A nanobody against a DUF1064 domain-containing protein from Aquimarina

A surface that joins a helix to a strand poses a mixed problem in recognition. On the DUF1064 domain-containing protein from Aquimarina, the helix offered aspartates and a histidine beside a leucine, while the strand offered backbone hydrogen bonding among nonpolar and basic side chains. A binder had to cover the hydrocarbon without stranding polar groups away from water. The binder here was a 123-residue nanobody, numbered sequentially along its chain.

Target sequence: MREDFALHYADRRAKERGYDAYRIVYREFVIPAMGSLKFQAYNELWLVTHIDWGLMVKSDYGRYDHWYTKEIRENAHEHGDRIEIVNTRKYQRKIRFLQVILKTNTDDGSKT

Starting nanobody: QVQLQESGGGLVQAGSSLRLACAATGSIALILTTGWYRQAPGKQRGMVAIINGGGNRIYADSVKGRFTISRDNAKNTVYLQMNSLKPEDTATYYCHADAIVEIDGLYKRGDYWGQGTQVTVSS

This is the structural model for those sequences.
Amino acid sequence: MREDFALHYADRRAKERGYDAYRIVYREFVIPAMGSLKFQAYNELWLVTHIDWGLMVKSDYGRYDHWYTKEIRENAHEHGDRIEIVNTRKYQRKIRFLQVILKTNTDDGSKT
Amino acid sequence: QVQLQESGGGLVQAGSSLRLACAATGSIALILTTGWYRQAPGKQRGMVAIINGGGNRIYADSVKGRFTISRDNAKNTVYLQMNSLKPEDTATYYCHADAIVEIDGLYKRGDYWGQGTQVTVSS
């Protein structure tokens, strides 16, 4: 999705989950040939902004890959909790995310 | 900090035209909805014209066909072209923006208002 659309989407989703503030980090991963990457993203939203053909994203929110993008609405790009990215190709592939770190005004890091 | 600055108000004769401008400055990440409201003495503030992020424009019935809202995203500026002005259009005109701001990496949505510009239309 486009970056400005992703920001509006992130704001709406944060509000729906009870958060009025958030931090944004732009993430890019290069996944090795036939490799995978697993990580945990609790209290975060990971929005797919670019995915190379042959990558699959699996999370507690569902599955997102090239074949599903035509049949699944915009919110299929949203992932969280336990995330795995799998490369089904014999050469490296790239994926980009908008990482949304959910905050409230009380969680804004007044301890700086 | 976000700041909205109106300009273009004044005293004009009925039937004249004015063009209001509202420049938004500061820590703006994204403007979602923006536009113009007006308030005459003893009245509640009412919507005049708004434009959303998709470019849809909404006008109060009393100004349709006479007023045109437009937006310059590169300048974060919204304009109100007011033609065929009537004494009933006399009011303080306020700029509004529903915007996402970013301060030190923290994103938050808010409603922002300008200080107002006076439009007076004499008979």

All structures and effects were computed, not measured, and rest on how a predictive model judged the interface.

In the starting model, the nanobody's CDR1 loop met the target helix at His8. Its CDR3 loop spanned both elements, reaching Leu7 and Asp11 on the helix and Ala21 through Ile24, along with Lys103, on the strands. This design was the first lead, and each variant was made from the current lead and compared with it.

The CDR3 mutations D104G and R109I were predicted to impair binding severely. The binder's Asp104 had made a backbone hydrogen bond with the target's Arg23, and Arg109 had lain against the target's Asp11 in a salt bridge. Isoleucine cannot pair with a carboxylate, and glycine loosens a loop, so either might have contributed. The variant had no reliable pose in which to check this.

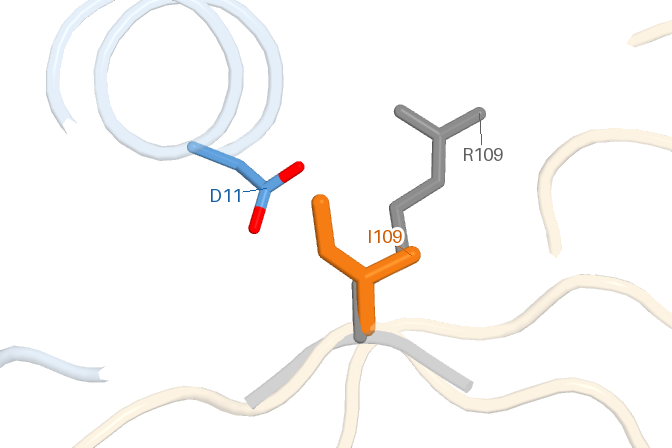
R109I beside the target's Asp11, with the variant laid onto the earlier pose, the old side chain in gray, the new in orange and target residues in blue. Only one of the repeated predictions is pictured each time, with dashes for its possible hydrogen bonds; the text goes by what most predictions agree on, which may be fewer bonds.

A variant carrying D104Y and Y107W also scored far below the lead. The binder's Tyr107 had rested on the target's Leu7, Tyr22 and Ile24 while bonding to Tyr22 backbone to backbone, thereby linking helix and strand. Tryptophan's larger ring may not have fitted there, or the bulky tyrosine at 104 may have disturbed the loop. No convincing complex emerged.

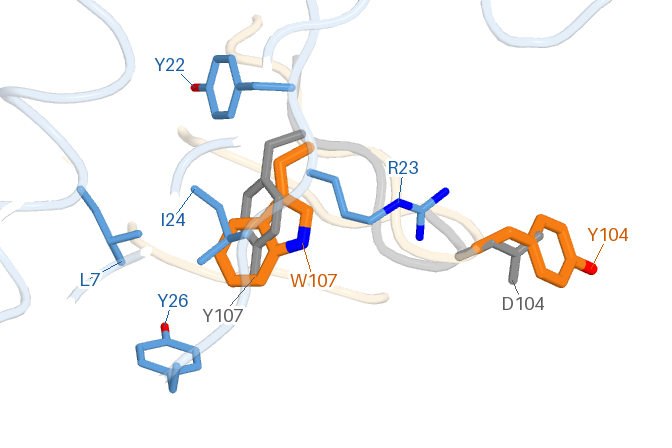
Y107W and D104Y near the target's Leu7, Tyr22, Arg23, Ile24 and Tyr26.

For L30V with I100L, the predicted effect was strongly negative. Leu30 in CDR1 had packed against the target's His8, and Ile100 in CDR3 against its Leu7 and Asp11. Both replacements stayed aliphatic, yet the pose became uncertain. Valine is shorter than leucine, and leucine branches farther from the backbone than isoleucine, which suggested that shape mattered at one or both positions.

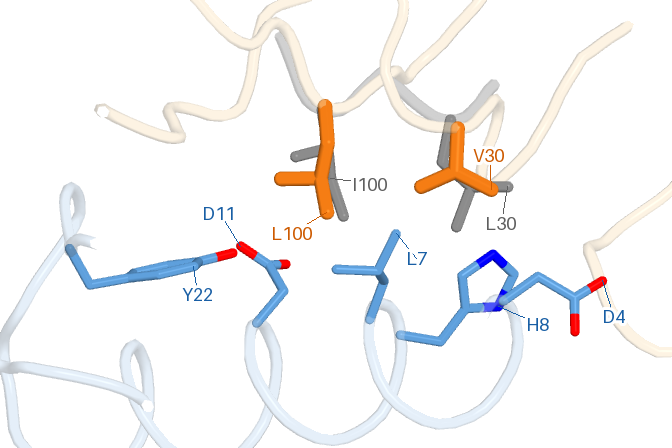
I100L and L30V with the target's Asp4, Leu7, His8, Asp11 and Tyr22.

Combining L106F and Y107V gave a variant that ranked much lower. The binder's Leu106 had nestled against the target's Ala21, Arg23 and Lys103, where the hydrocarbon stems of basic residues can serve as a nonpolar surface. Phenylalanine put a rigid ring there, while valine removed the ring next door. The model could not place this variant dependably, so moving the aromatic group along the loop was apparently no substitute.

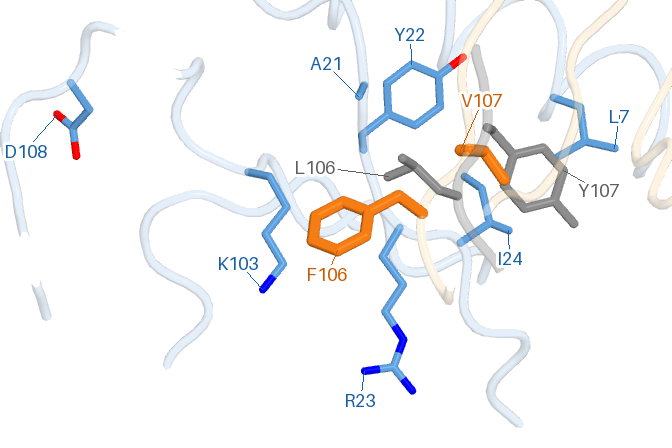
Y107V and L106F among target residues including Leu7, Ala21, Tyr22, Arg23, Ile24 and Lys103.

The double mutation L30G and L106G was predicted to weaken binding greatly. It stripped away the side chains that had covered the target's His8 and the patch around its Ala21. Lost packing and added flexibility were both plausible reasons why no settled pose remained.

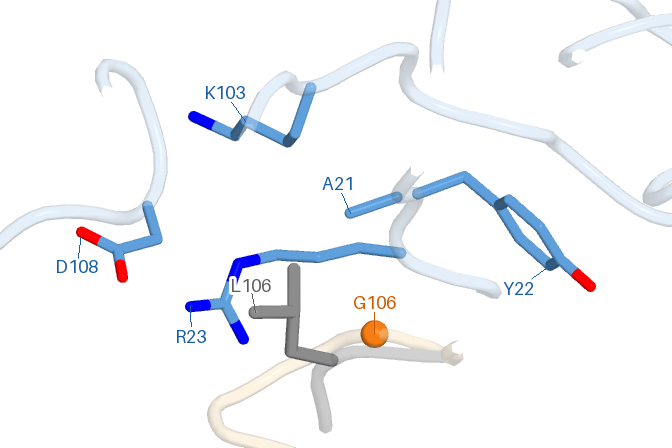
L106G, laid onto the earlier pose, near the target's Ala21, Tyr22, Arg23, Lys103 and Asp108.

With L32H, I100Y, G105E and Y107V together, the design scored well below the lead. Leu32 in CDR1 had packed on the target's His8, and Gly105 in CDR3 had only grazed its Tyr22, Arg23 and Ile24. The variant made the first position polar and charged the second, while enlarging Ile100 and shrinking Tyr107. Without a trustworthy structure, these effects could not be separated.

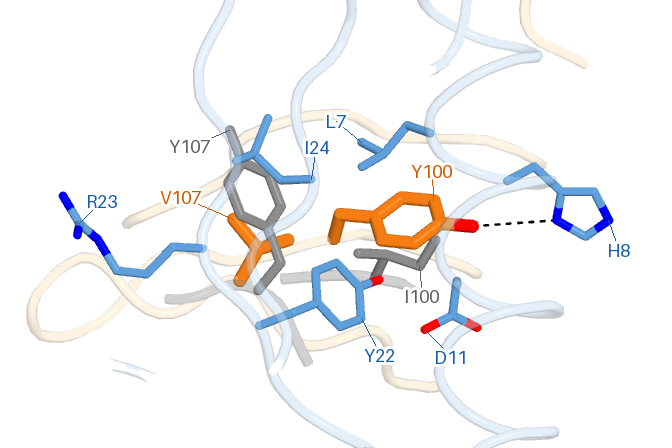
Y107V and I100Y with the target's Leu7, His8, Asp11, Tyr22, Arg23 and Ile24.

The set L30K, I100V, L106V and R109K had a large negative predicted effect. Lysine kept the charge that had paired with the target's Asp11, but lacked arginine's reach and its flat array of hydrogen bond donors. The valines shortened side chains resting on helix and strand, and Lys30 brought a charge to the contact with the target's His8. Keeping a cation at 109 was not enough to preserve a clear pose amid these changes.

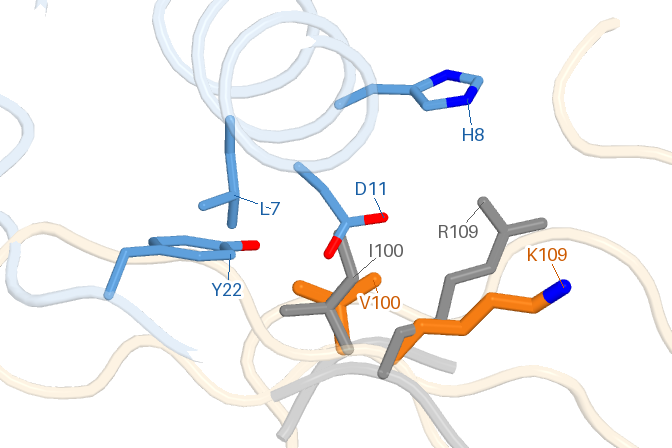
R109K and I100V, laid onto the earlier pose, beside the target's Leu7, His8, Asp11 and Tyr22.

A variant with L30A and G105Y ranked far lower. Alanine retained little of the side chain that had met the target's His8, and tyrosine introduced a large ring where the loop had skimmed the target strand. A gap at one site or crowding at the other could explain why the binding mode was left undefined.

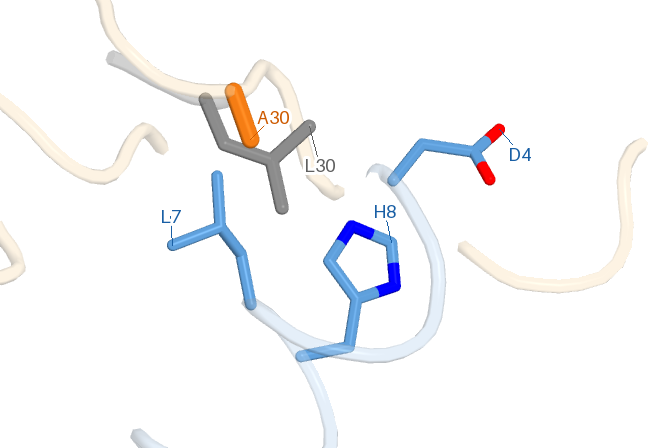
L30A facing the target's Asp4, Leu7 and His8.

Introducing L30P, L106Y, Y107S and R109V was predicted to impair binding heavily. Serine could not cover the target's Leu7, Tyr22 and Ile24 as tyrosine had, and valine could not form the salt bridge to its Asp11. Proline also constrained CDR1, and tyrosine replaced the leucine on the strand. With so much altered and no credible pose, no single cause stood out.

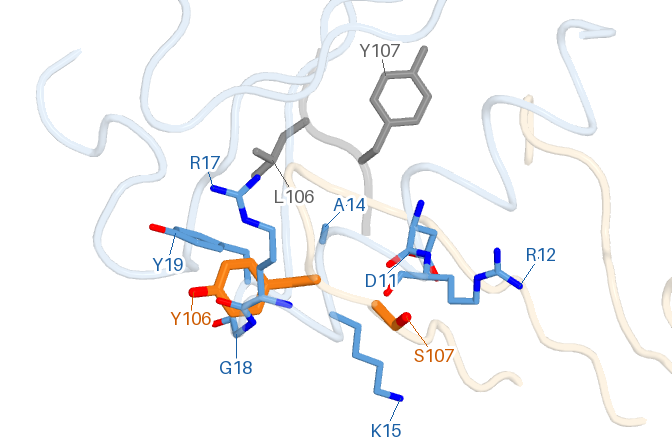
Y107S and L106Y, laid onto the earlier pose, with target residues including Asp11, Arg12, Lys15 and Tyr19.

The pair L32I and D104N scored above the lead. The binder's Ile32 packed on the target's His8 as leucine had, and Asn104 kept the backbone hydrogen bond with its Arg23. That bond evidently did not need a negative charge, and asparagine preserved the size of aspartate, unlike the glycine and tyrosine tried earlier. These unchanged contacts did not explain the gain. Both mutations were carried into the new lead.

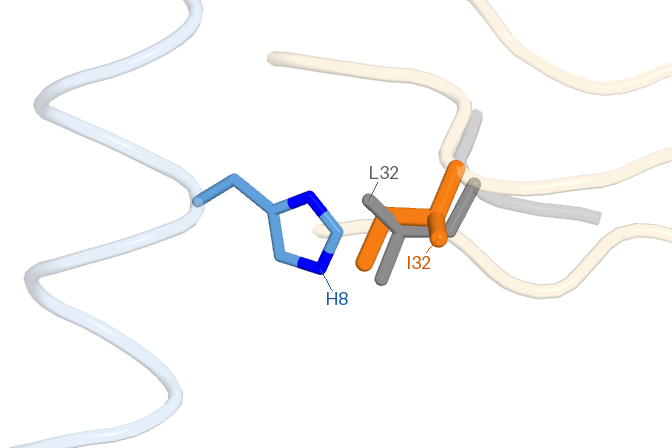
L32I next to the target's His8.

For L30F with I100F, the variant ranked far below the current lead. In that lead, Leu30 touched the target's Leu7 as well as His8, and Ile100 still lay on Leu7 and Asp11. The pose became unreliable when both turned aromatic. Taken with the earlier aliphatic swaps, this suggested that the helix face rewarded a particular fit more than added hydrophobic area.

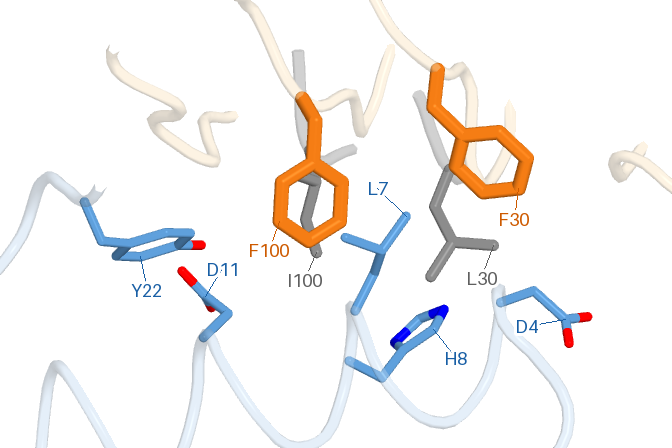
I100F and L30F against the target's Asp4, Leu7, His8, Asp11 and Tyr22.

The mutations I32M and A99V were predicted to improve binding. Methionine continued to pack on the target's His8, and position 99 in CDR3 had no persistent target contact before or after. Elsewhere, the binder's Leu106 regained packing with the target's Arg23 and Lys103, its Lys108 came to rest on the target's Ala21, and its Arg109 lost packing against Asp11. Flexible methionine or the bulkier valine may have reseated the loops, though neither was tested alone. This variant became the lead.

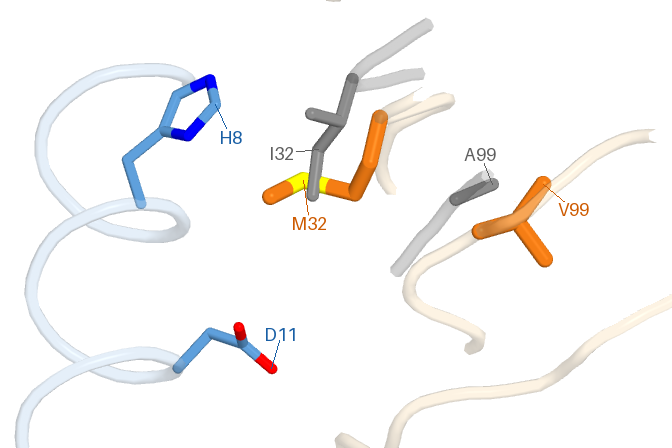
I32M and A99V with the target's His8 and Asp11.

The predicted effect of Y107D with K108T was sharply negative. Aspartate placed a small, charged group where the tyrosine ring had covered the target's Leu7, Tyr22 and Ile24, a site where shedding water would probably be costly. Threonine shortened the side chain that had reached the target's Ala21. The model found no firm arrangement for the complex.

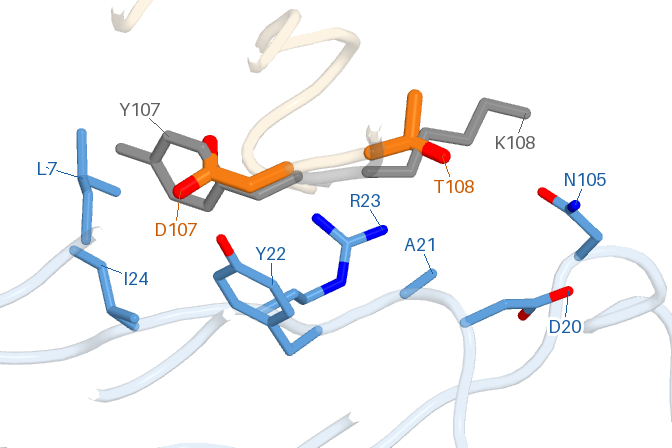
Y107D and K108T, laid onto the earlier pose, near target residues including Leu7, Ala21, Tyr22 and Ile24.

A variant bearing I100Y and L106Q scored far below the current lead and lacked a dependable pose. The binder's Leu106 by then lay against the target's Ala21, Tyr22, Arg23 and Lys103, and glutamine offered a polar amide in its place. Tyrosine at 100 may have crowded the target's Leu7 and Asp11, in keeping with the other variants that had a ring there.

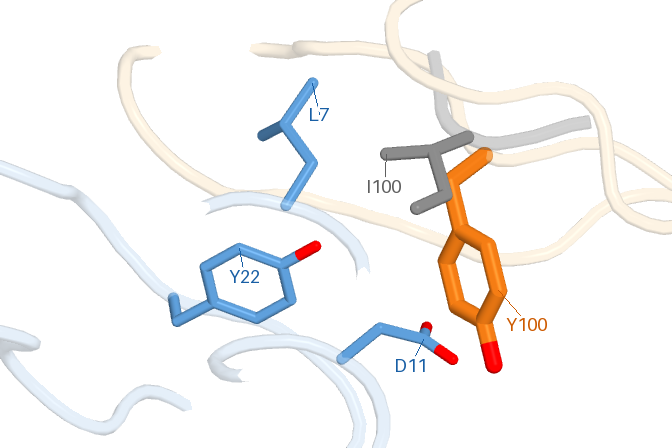
I100Y, laid onto the earlier pose, beside the target's Leu7, Asp11 and Tyr22.

Together, L30S and Y107E were predicted to impair binding markedly. The binder's Leu30 now spanned the target's Asp4, Leu7 and His8, a stretch too broad for serine, and glutamate substituted a charge for the ring at 107. Both mutations withdrew nonpolar cover from the target's Leu7, a possible reason that no stable placement was found.

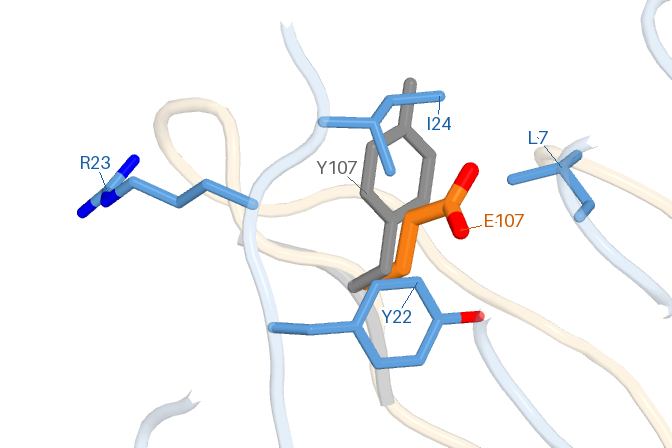
Y107E, laid onto the earlier pose, with the target's Leu7, Tyr22, Arg23 and Ile24.

The combination L30F, G105L, L106F and Y107L ranked much lower. All the new side chains were hydrophobic, but they reshaped the contact with the target helix and the whole segment running along its Tyr22 and Arg23. The resulting pose was doubtful, again implying that nonpolar character could not stand in for complementary shape.

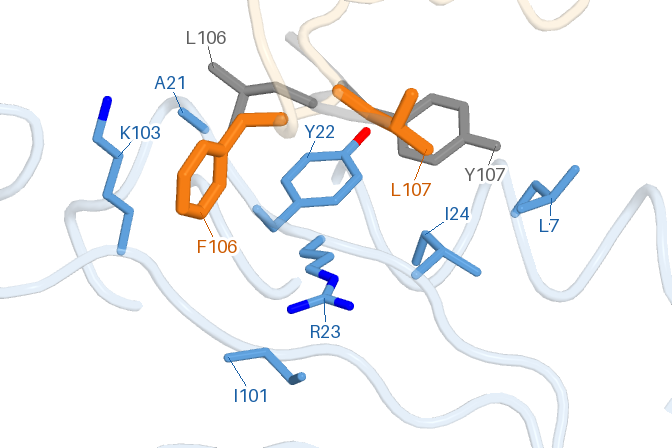
Y107L and L106F among target residues including Leu7, Ala21, Tyr22, Arg23, Ile24 and Lys103.

For L30N with L106E, the predicted effect was large and negative. Glutamate might in principle have paired with the target's Arg23 or Lys103, but no well-defined complex appeared. Any such attraction seemingly failed to offset the loss of leucine packing there, or on the target helix, where asparagine was smaller and polar.

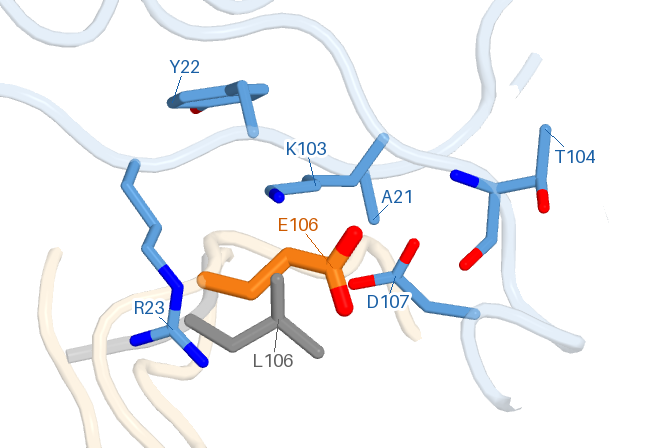
L106E, laid onto the earlier pose, near target residues including Ala21, Tyr22, Arg23 and Lys103.

A variant with G53S, V101I, K108R and D111N ranked higher than the current lead. In CDR2, Gly53 had made no lasting target contact, whereas Ser53 formed a hydrogen bond to the target's His8, whose imidazole can donate or accept one. The binder's Arg108 packed on the target's Ala21 as lysine had, and CDR3 positions 101 and 111 remained without a regular target partner. The new bond was a plausible source of the gain, but it was not isolated. All four mutations were kept.

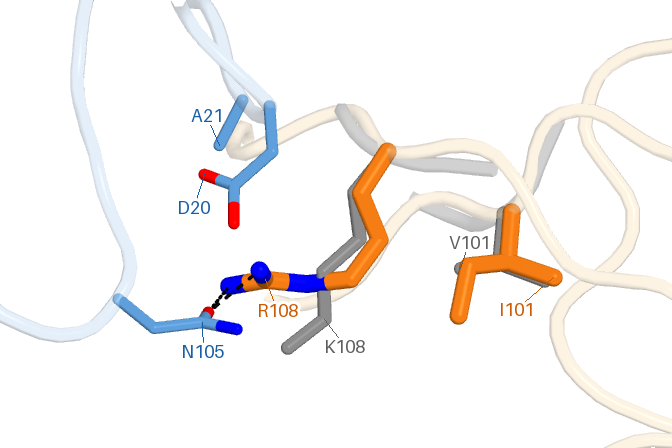
K108R and V101I with the target's Asp20, Ala21 and Asn105.

That variant was the best design overall. It ranked far above the start, with a confidently predicted interface, and differed from it by L32M, G53S, A99V, V101I, D104N, K108R and D111N.

Final nanobody: QVQLQESGGGLVQAGSSLRLACAATGSIALIMTTGWYRQAPGKQRGMVAIINSGGNRIYADSVKGRFTISRDNAKNTVYLQMNSLKPEDTATYYCHADVIIEINGLYRRGNYWGQGTQVTVSS

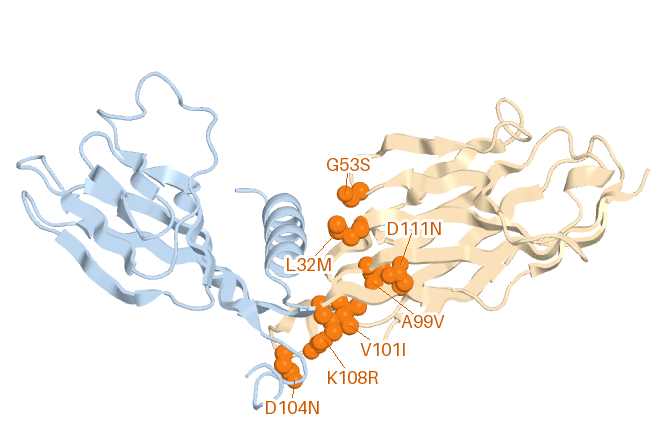
The whole final complex, with the target in pale blue, the binder in pale orange and side chains that differ from the start as orange spheres.

The predictions favored a binder that bridged helix and strand with closely fitted side chains. On the helix, these were Leu30 over the target's Asp4, Leu7 and His8, Ile100 over its Leu7 and Asp11, and Arg109 in a salt bridge with Asp11. Toward the strands, they were Leu106 against the target's Ala21, Tyr22, Arg23 and Lys103, and Tyr107 covering its Leu7, Tyr22 and Ile24 while pairing with the Tyr22 backbone. Every variant that altered any of these binder positions fell far behind, although mutations always came in groups, so the need for each remained an inference.

Predicted gains came around that core, in designs with an aliphatic residue or methionine at 32 and a small hydrogen bonding side chain at 53, both facing the target's His8, asparagine at 104 by its Arg23, and a long basic side chain at 108 over its Ala21. The predictions argued for leaving Gly105 small, and against new rings, shortened side chains, polar replacements for the packing residues or loss of the arginine in the core.